# Editing a nanobody against a Planctomycetota DUF5678 protein

The starting design was a 124-residue nanobody (VHH) aimed at a DUF5678 domain-containing protein from a Planctomycetota bacterium, possibly just one domain of it. Every structure and binding outcome here was computed, and none was measured.

Target sequence: MISAEFRANRQNFPEAELEKYRGHWVAFRADGRSIIAHAATIEDLQQRLAEQSHKPDEVVVERVLDEDSCLGAEEL

Starting nanobody: QVQLVESGGGLVQTGDSLRLSCAASGRTSSILSMGWFRQAPGKERELVAAINFFNGYTYYADFAKGRFTISRDNAKNMLYLRMSSLKPEDTAVYYCAASRYSQLSDDYDDYEYWGQGTQVTVSS

Co-folded model of the target and the binder:
């Protein structure tokens, strides 16, 4: 389950850091303090987490959108 | 964006079974978890069951354990809720919800996409 700590840290996560991963899938620590892995596909991300010995329930995965949300967020 | 459409609700009797379906369409590739919420008149919307698309973990509320089963068909972009041993207390509008986060949440504010809801009414 998503924790209150994750919500607070994710809300405050620097957008400039997140934008480095546009178009990628990122894995956050369960507390949301940092990104511990990223990849272009879910399959690659799963492999990288396994190589780092991270269990799937230790992370929160999210896709970083690769476009300005206004163009994709119902501006039409 | 993502559209969710529920179906399968209706009027049933105590002890009956019912299967709810949720069709997801649009830009569904960013969805990493889905769930079913329900809301009875005068009550708060509450989580029924959810599934983590990244690791397959499922969660059930205490009232649903042993009676309800969440499942998905990834090829068809469908989410299901099989409900058995239904009780009048299960009467509610059932909503399909989806999130871009893999971890599950019981807070409806953590879900970005919602269906219109389908009514389930269980008579005594």
């Amino acid at each position: 389950m998503i924790s209150a700590e994750f919500r607070a840290n994710r809300q405050n996560f620097p957008e400039a850091e997140l934008e480095k991963y546009r178009g990628h899938w990122v894995a956050f620590r369960a507390d949301g303090r940092s990104i511990i892995a990223h990849a272009a596909t879910i399959e690659d991300l799963q492999q990288r987490l396994a190589e780092q010995s991270h269990k799937p329930d230790e992370v929160v995965v999210e896709r970083v959108l690769d476009e300005d949300s206004c163009l994709g967020a119902e501006e039409l | 964006q993502v559209q969710l459409v529920e179906s399968g609700g209706g009027l049933v009797q105590t002890g009956d079974s019912l299967r709810l379906s949720c069709a997801a369409s649009g830009r569904t590739s960013s969805i990493l978890s889905m769930g079913w919420f329900r809301q009875a008149p005068g009550k708060e919307r509450e989580l029924v069951a959810a599934i983590n698309f990244f690791n397959g973990y499922t969660y059930y509320a205490d009232f649903a354990k042993g009676r309800f089963t969440i499942s998905r068909d990834n090829a068809k972009n469908m989410l299901y809720l099989r409900m058995s041993s239904l009780k009048p207390e299960d009467t509610a509008v059932y909503y399909c919800a989806a999130s871009r986060y893999s971890q599950l949440s019981d807070d409806y504010d953590d879900y970005e996409y919602w269906g219109q809801g389908t009514q389930v009414t269980v008579s005594s």

Residues are numbered sequentially along each chain, not by an antibody scheme.

The binder's CDR3 lay along a target strand, with S102 hydrogen-bonded to the backbone of target V61. Beside it, binder Y101 packed against target I2, F6, V60 and E62, and binder D110 formed a salt bridge with target R7. From CDR1, L32 rested on target W25 and V61, while F54 in CDR2 covered a patch around target I42.

## N55H and D106G

With N55H in CDR2 and D106G in CDR3, predicted affinity fell below that of the starting design. Binder N55 had packed on target P56, and D106 on target M1. The variant could not be placed reliably, so neither the bulkier histidine nor the flexible glycine could be singled out.

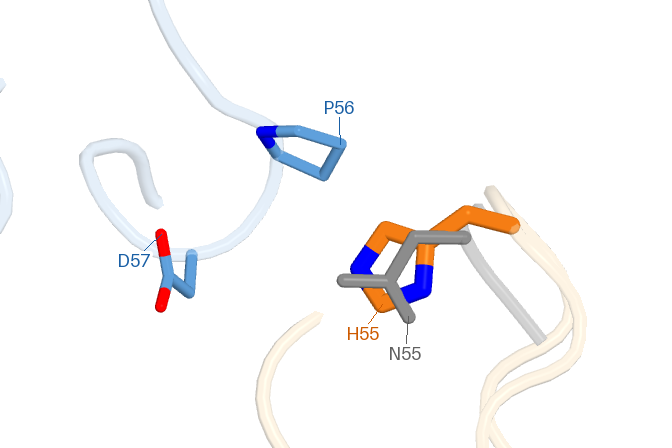
N55H near target P56 and D57, with the old side chain in gray, the new one in orange and target residues in blue. These views use one predicted model apiece and draw its polar contacts as dashes; the discussion ignores those that don't recur across predictions.

## S30Q

The CDR1 edit S30Q left predicted affinity about level. Serine had only grazed target W25, R63 and L65, and glutamine grazed just L65, suggesting a peripheral position. Binder S105 lost its hydrogen bond to target R7 at no evident cost. The starting design remained the current lead.

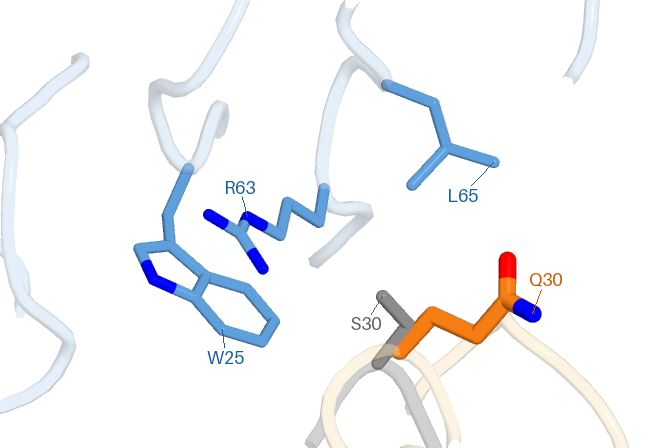
S30Q with target W25, R63 and L65.

## F54L

F54L in CDR2 improved the modelled interface and became the current lead. Phenylalanine had packed on target I42, L45, Q46, L49 and V61, with a backbone hydrogen bond to Q46. Leucine kept only I42 and V61. Meanwhile binder S105 traded its hydrogen bond to target R7 for packing on I2, and binder D107 settled against R7. The smaller hydrophobic side chain may have let CDR3 seat better.

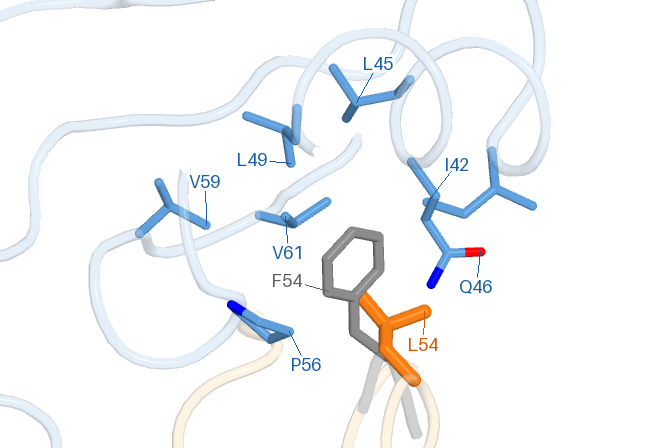
F54L among target I42, L45, Q46, L49 and V61.

## Y101A and D106F

Combining Y101A and D106F in CDR3 made predicted affinity fall sharply against the current lead, and no dependable pose emerged. Alanine could hardly have spanned target I2, F6, V60 and E62 as tyrosine had. However, the large ring replacing binder D106 beside target M1 may also have contributed.

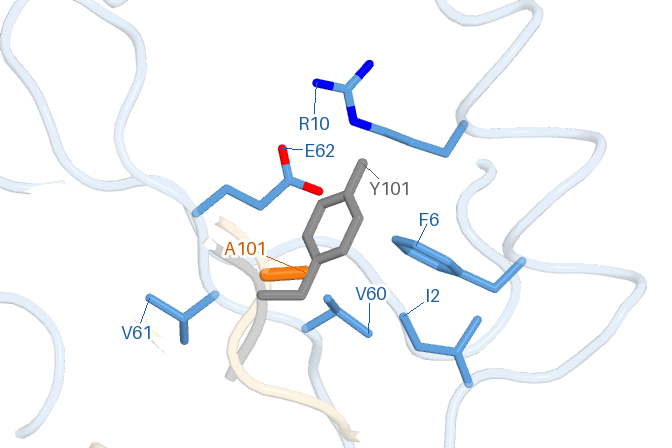
Y101A with target I2, F6, V60 and E62.

## L54S and Y101L

The modelled interface deteriorated badly under L54S and Y101L, leaving the binder's position uncertain. Serine removed the hydrophobic side chain that had met target I42 and V61. Leucine at 101 stayed hydrophobic but lacked tyrosine's reach and polar tip near target E62. Either loss could have been responsible.

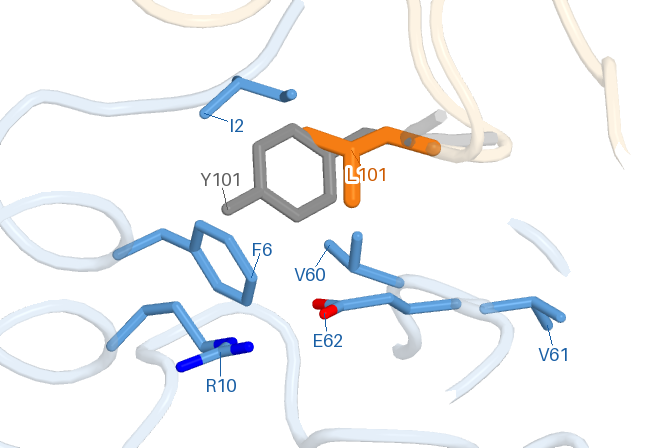
Y101L beside target I2, F6, V60 and E62.

## L104F and D107E

L104F and D107E, both in CDR3, made no real difference to predicted affinity and were not kept. Phenylalanine preserved the backbone hydrogen bond to target I2 and added packing on M1. Glutamate still lay against target R7 but lost aspartate's salt bridge, while binder R27 gained a hydrogen bond to target S69. Gains and losses may have cancelled.

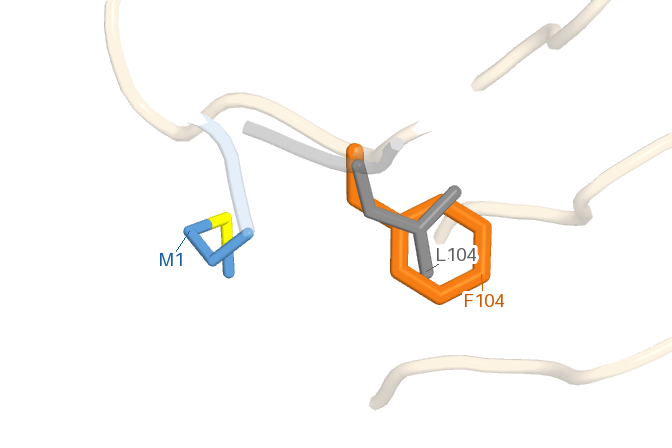
L104F next to target M1.

## Y101Q and S102I

Predicted affinity dropped steeply with Y101Q and S102I, and the complex had no trustworthy arrangement. Binder S102 had held the backbone of target V61 through both its main chain and its hydroxyl, which isoleucine lacks. Glutamine also offered less surface than tyrosine to target F6 and V60. The two effects could not be separated.

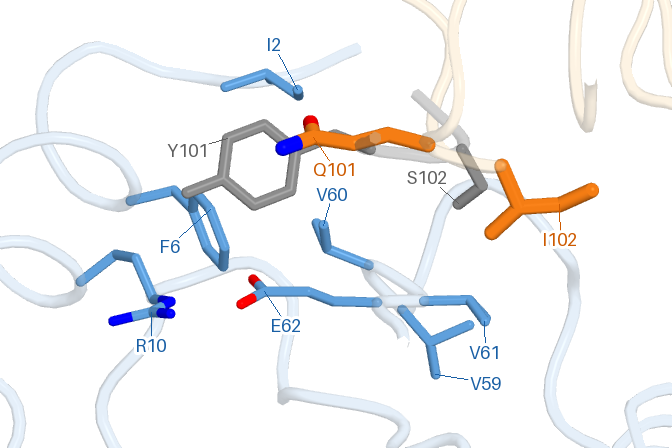
Y101Q and S102I with target F6, V60, V61 and E62.

## Q103L and L104P

The CDR3 pair Q103L and L104P raised predicted affinity, and both edits joined the current lead. Glutamine had hydrogen-bonded to the backbone of target M1, D57 and V59 and packed on V59 and V60. Leucine instead packed on M1, I2, D57 and V60. Proline retained the backbone hydrogen bond to target I2. Binder framework residue L47 gained contact with target M1, while binder S105 stopped packing on I2.

Hydrophobic packing may have suited this site better than polar bonds, or proline may have stiffened the loop favorably. Neither edit was tested alone.

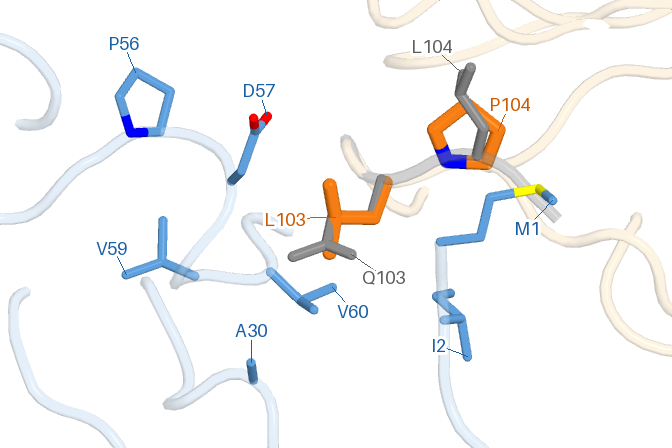
Q103L and L104P near target M1, I2, D57, V59 and V60.

## D109E and E112A

With D109E and E112A in CDR3, the modelled interface improved, making this variant the current lead. Neither position touched the target steadily before or after, so the contacts did not explain the gain. An effect on loop shape, or the removal of a negative charge facing an acidic target, was possible.

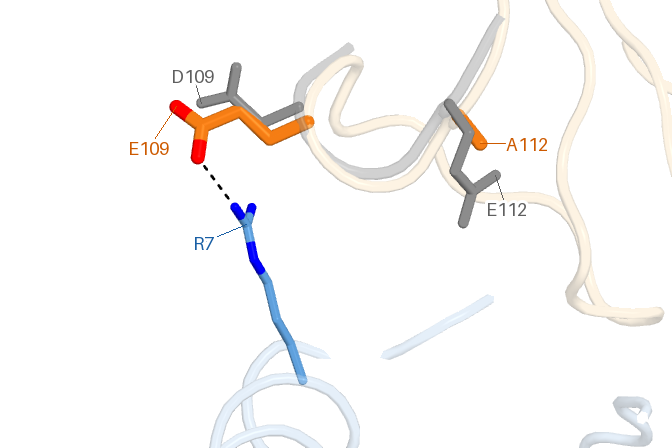
D109E and E112A, shown with target R7.

## L103S and S105V

L103S with S105V brought a large fall in predicted affinity, with no convincing placement on the target. In the current lead, binder L103 packed on target D57 and V60, whereas S105 only brushed M1 and I2. Losing the leucine's packing seemed the likelier cause, though a branched valine could have disturbed the loop.

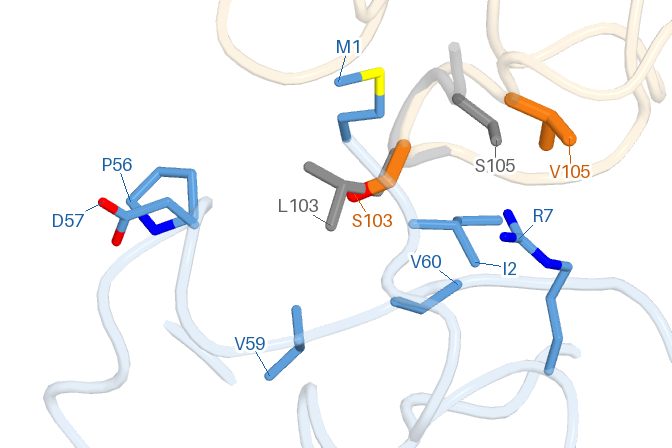
L103S and S105V with target M1, I2, D57 and V60.

## S29D

Predicted affinity held steady after S29D in CDR1, so the current lead stood. Serine had made glancing contact with target W25, and aspartate formed a salt bridge with target R63. An exposed charge pair competes with water, which may explain why it added nothing discernible.

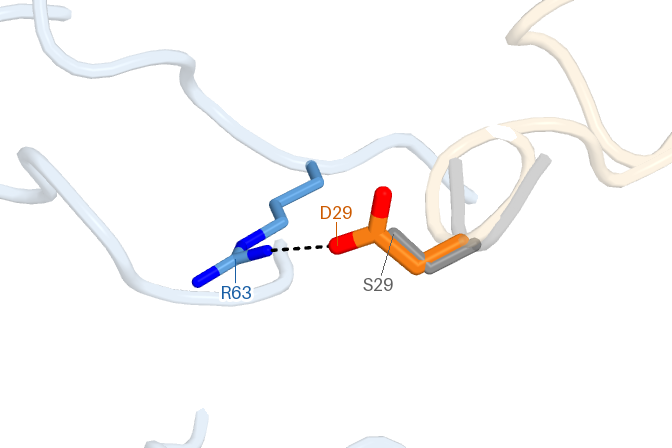
S29D beside target R63.

## S29D and N52S

Pairing S29D with the CDR2 edit N52S left the modelled interface about as good as the current lead's. Here the aspartate merely skimmed target W25 and R63, suggesting that its salt bridge was not firmly held. Binder position 52 had no lasting target contact with either side chain, and binder L54 added packing on target Q46. Neither edit was carried forward.

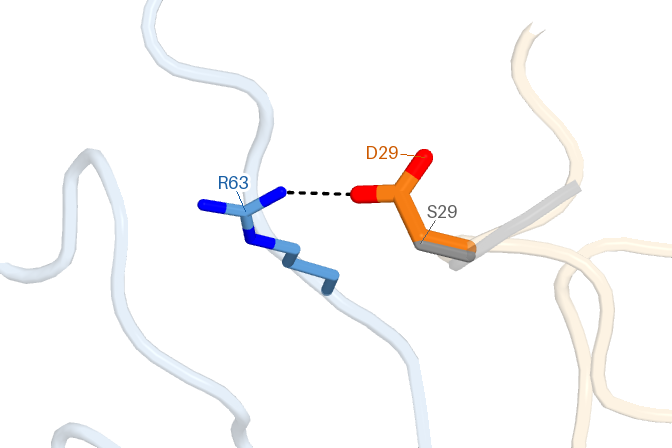
S29D with target R63, in the variant also carrying N52S.

## Y101N and L103R

Under Y101N and L103R, the modelled interface deteriorated severely and no clear binding mode remained. Asparagine was probably too short to replace tyrosine across target I2, F6, V60 and E62. Arginine put a charge where leucine had packed on target V60, and any attraction to nearby D57 did not rescue the pair.

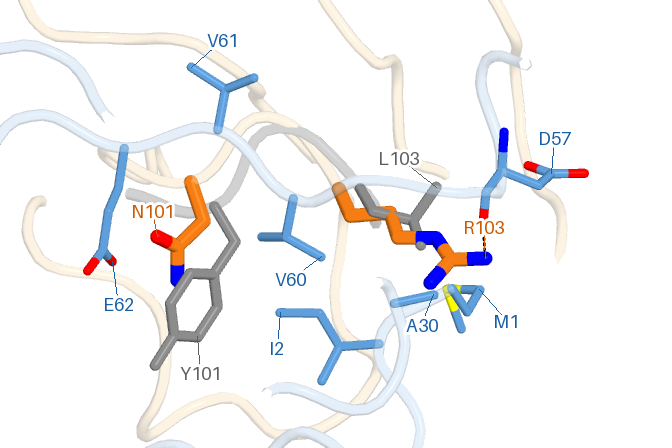
Y101N and L103R near target I2, D57, V60 and E62.

## P104L and D106P

Predicted affinity fell when P104L was combined with D106P. Binder position 104 kept its backbone hydrogen bond to target I2, and 106 still packed on M1. Elsewhere, binder L47 left target M1 and binder N55 left target P56, although binder R100 gained a hydrogen bond to the backbone of target R63. Moving the proline may have shifted how the whole binder sat.

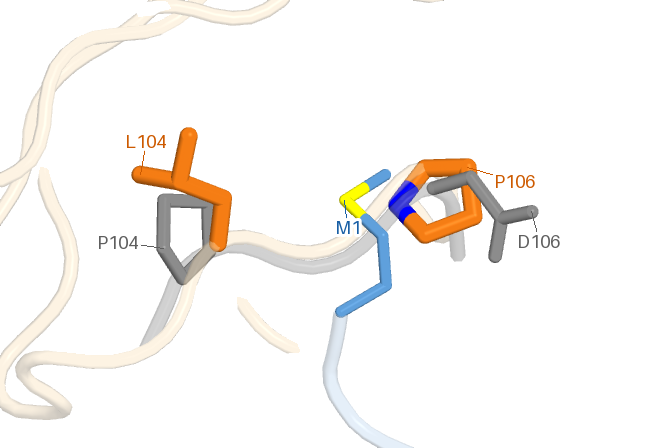
P104L and D106P beside target M1.

## N55K

N55K alone made the modelled interface deteriorate. Lysine packed on target P56 as asparagine had, and binder R100 gained a hydrogen bond to the backbone of target R63, so no lost contact accounted for the result. Together with the earlier histidine variant, it hinted that this position preferred a compact, neutral side chain.

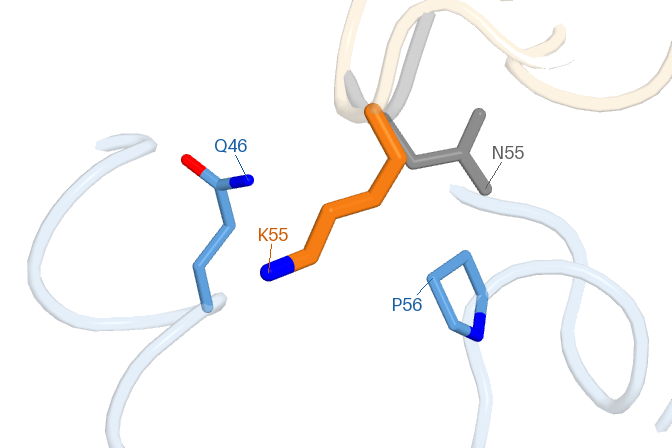
N55K with target Q46 and P56.

## R27K and Y101R

R27K in CDR1 and Y101R in CDR3 left predicted affinity essentially unchanged and were not adopted. Binder position 27 stayed marginal, near target E75. Arginine at 101 kept the packing on target F6 and V60, lost I2, and formed a salt bridge with E62, although it lay close to the like-charged R10. Binder N55 also lost contact with target P56.

An aromatic ring therefore appeared dispensable at 101. Arginine's long stem and flat, charged tip may have supplied the reach and polar pairing of tyrosine.

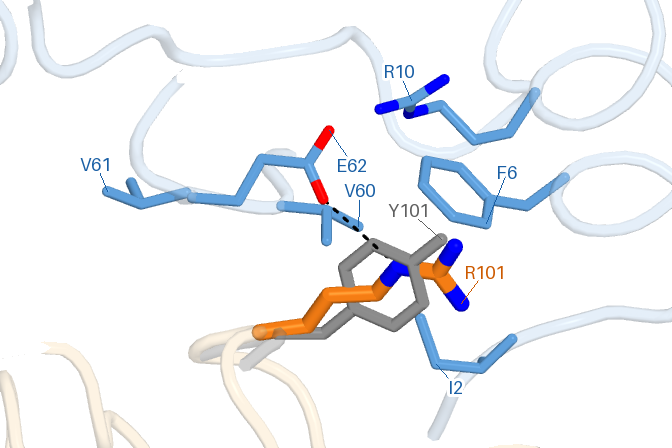
Y101R among target F6, R10, V60 and E62.

## L32F and L54T

L32F in CDR1 and L54T in CDR2 sent predicted affinity far down, and the pose became unreliable. Both leucines had packed on target V61, with L32 also meeting target W25 and L54 meeting target I42. Phenylalanine may have crowded this patch, or the smaller, more polar threonine may have covered it poorly.

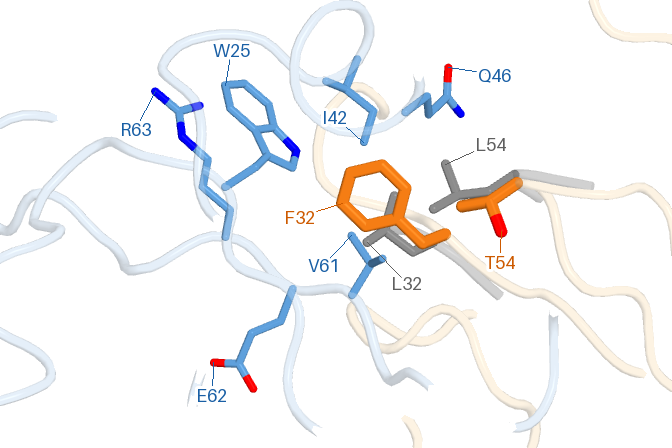
L32F and L54T with target W25, I42 and V61.

## S102V and L103A

A steep deterioration of the modelled interface followed S102V and L103A, with no settled pose. Valine removed the hydroxyl that had bonded to the backbone of target V61, and alanine trimmed the side chain covering target D57 and V60. Both changes weakened plausible anchors on the same target strand, so the blame could not be divided.

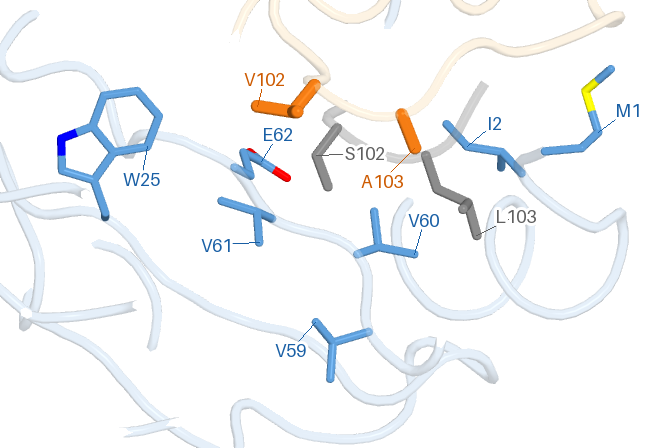
S102V and L103A along target V59, V60, V61 and E62.

## The final design and what the target favors

The best design carried F54L, Q103L, L104P, D109E and E112A. Its predicted affinity was far above that of the start, and its interface was modelled with confidence.

Final nanobody: QVQLVESGGGLVQTGDSLRLSCAASGRTSSILSMGWFRQAPGKERELVAAINFLNGYTYYADFAKGRFTISRDNAKNMLYLRMSSLKPEDTAVYYCAASRYSLPSDDYEDYAYWGQGTQVTVSS

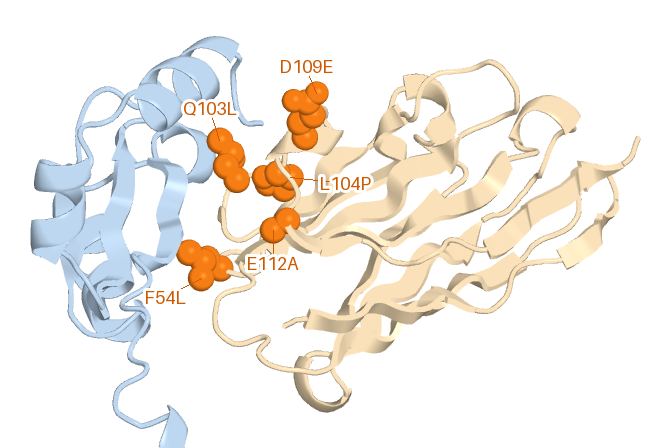
The final complex, with the target in pale blue, the binder in pale orange and side chains that differ from the start as orange spheres.

The predictions favored a CDR3 fitted closely to the target's V60–E62 strand and N-terminus. Binder position 101 suited a long side chain with a polar tip, tyrosine or arginine, that could cover target F6 and V60 and reach E62. Serine at 102 bonded to the backbone of target V61. Leucine at 103 with proline at 104 gave the preferred fit over target V60 and I2.

Around this core, the models favored binder leucines at 32 and 54 on the target's W25, I42 and V61 patch, and asparagine at 55 against target P56. Binder L47, Y59 and D106 enclosed target M1, Y59 also hydrogen-bonded to target D57, and binder D107 and D110 paired with target R7. The E109 and A112 pair helped without any direct contact.

The predictions argued against lysine at binder position 55 and preferred leucine to phenylalanine at 54. Less certainly, because these edits came in pairs, they disfavored shorter side chains at 101, branched hydrophobic residues at 102, small or charged ones at 103, small polar ones at 54, more bulk at 32 and replacement of D106. Polar edits at the CDR1 rim brought no predicted gain.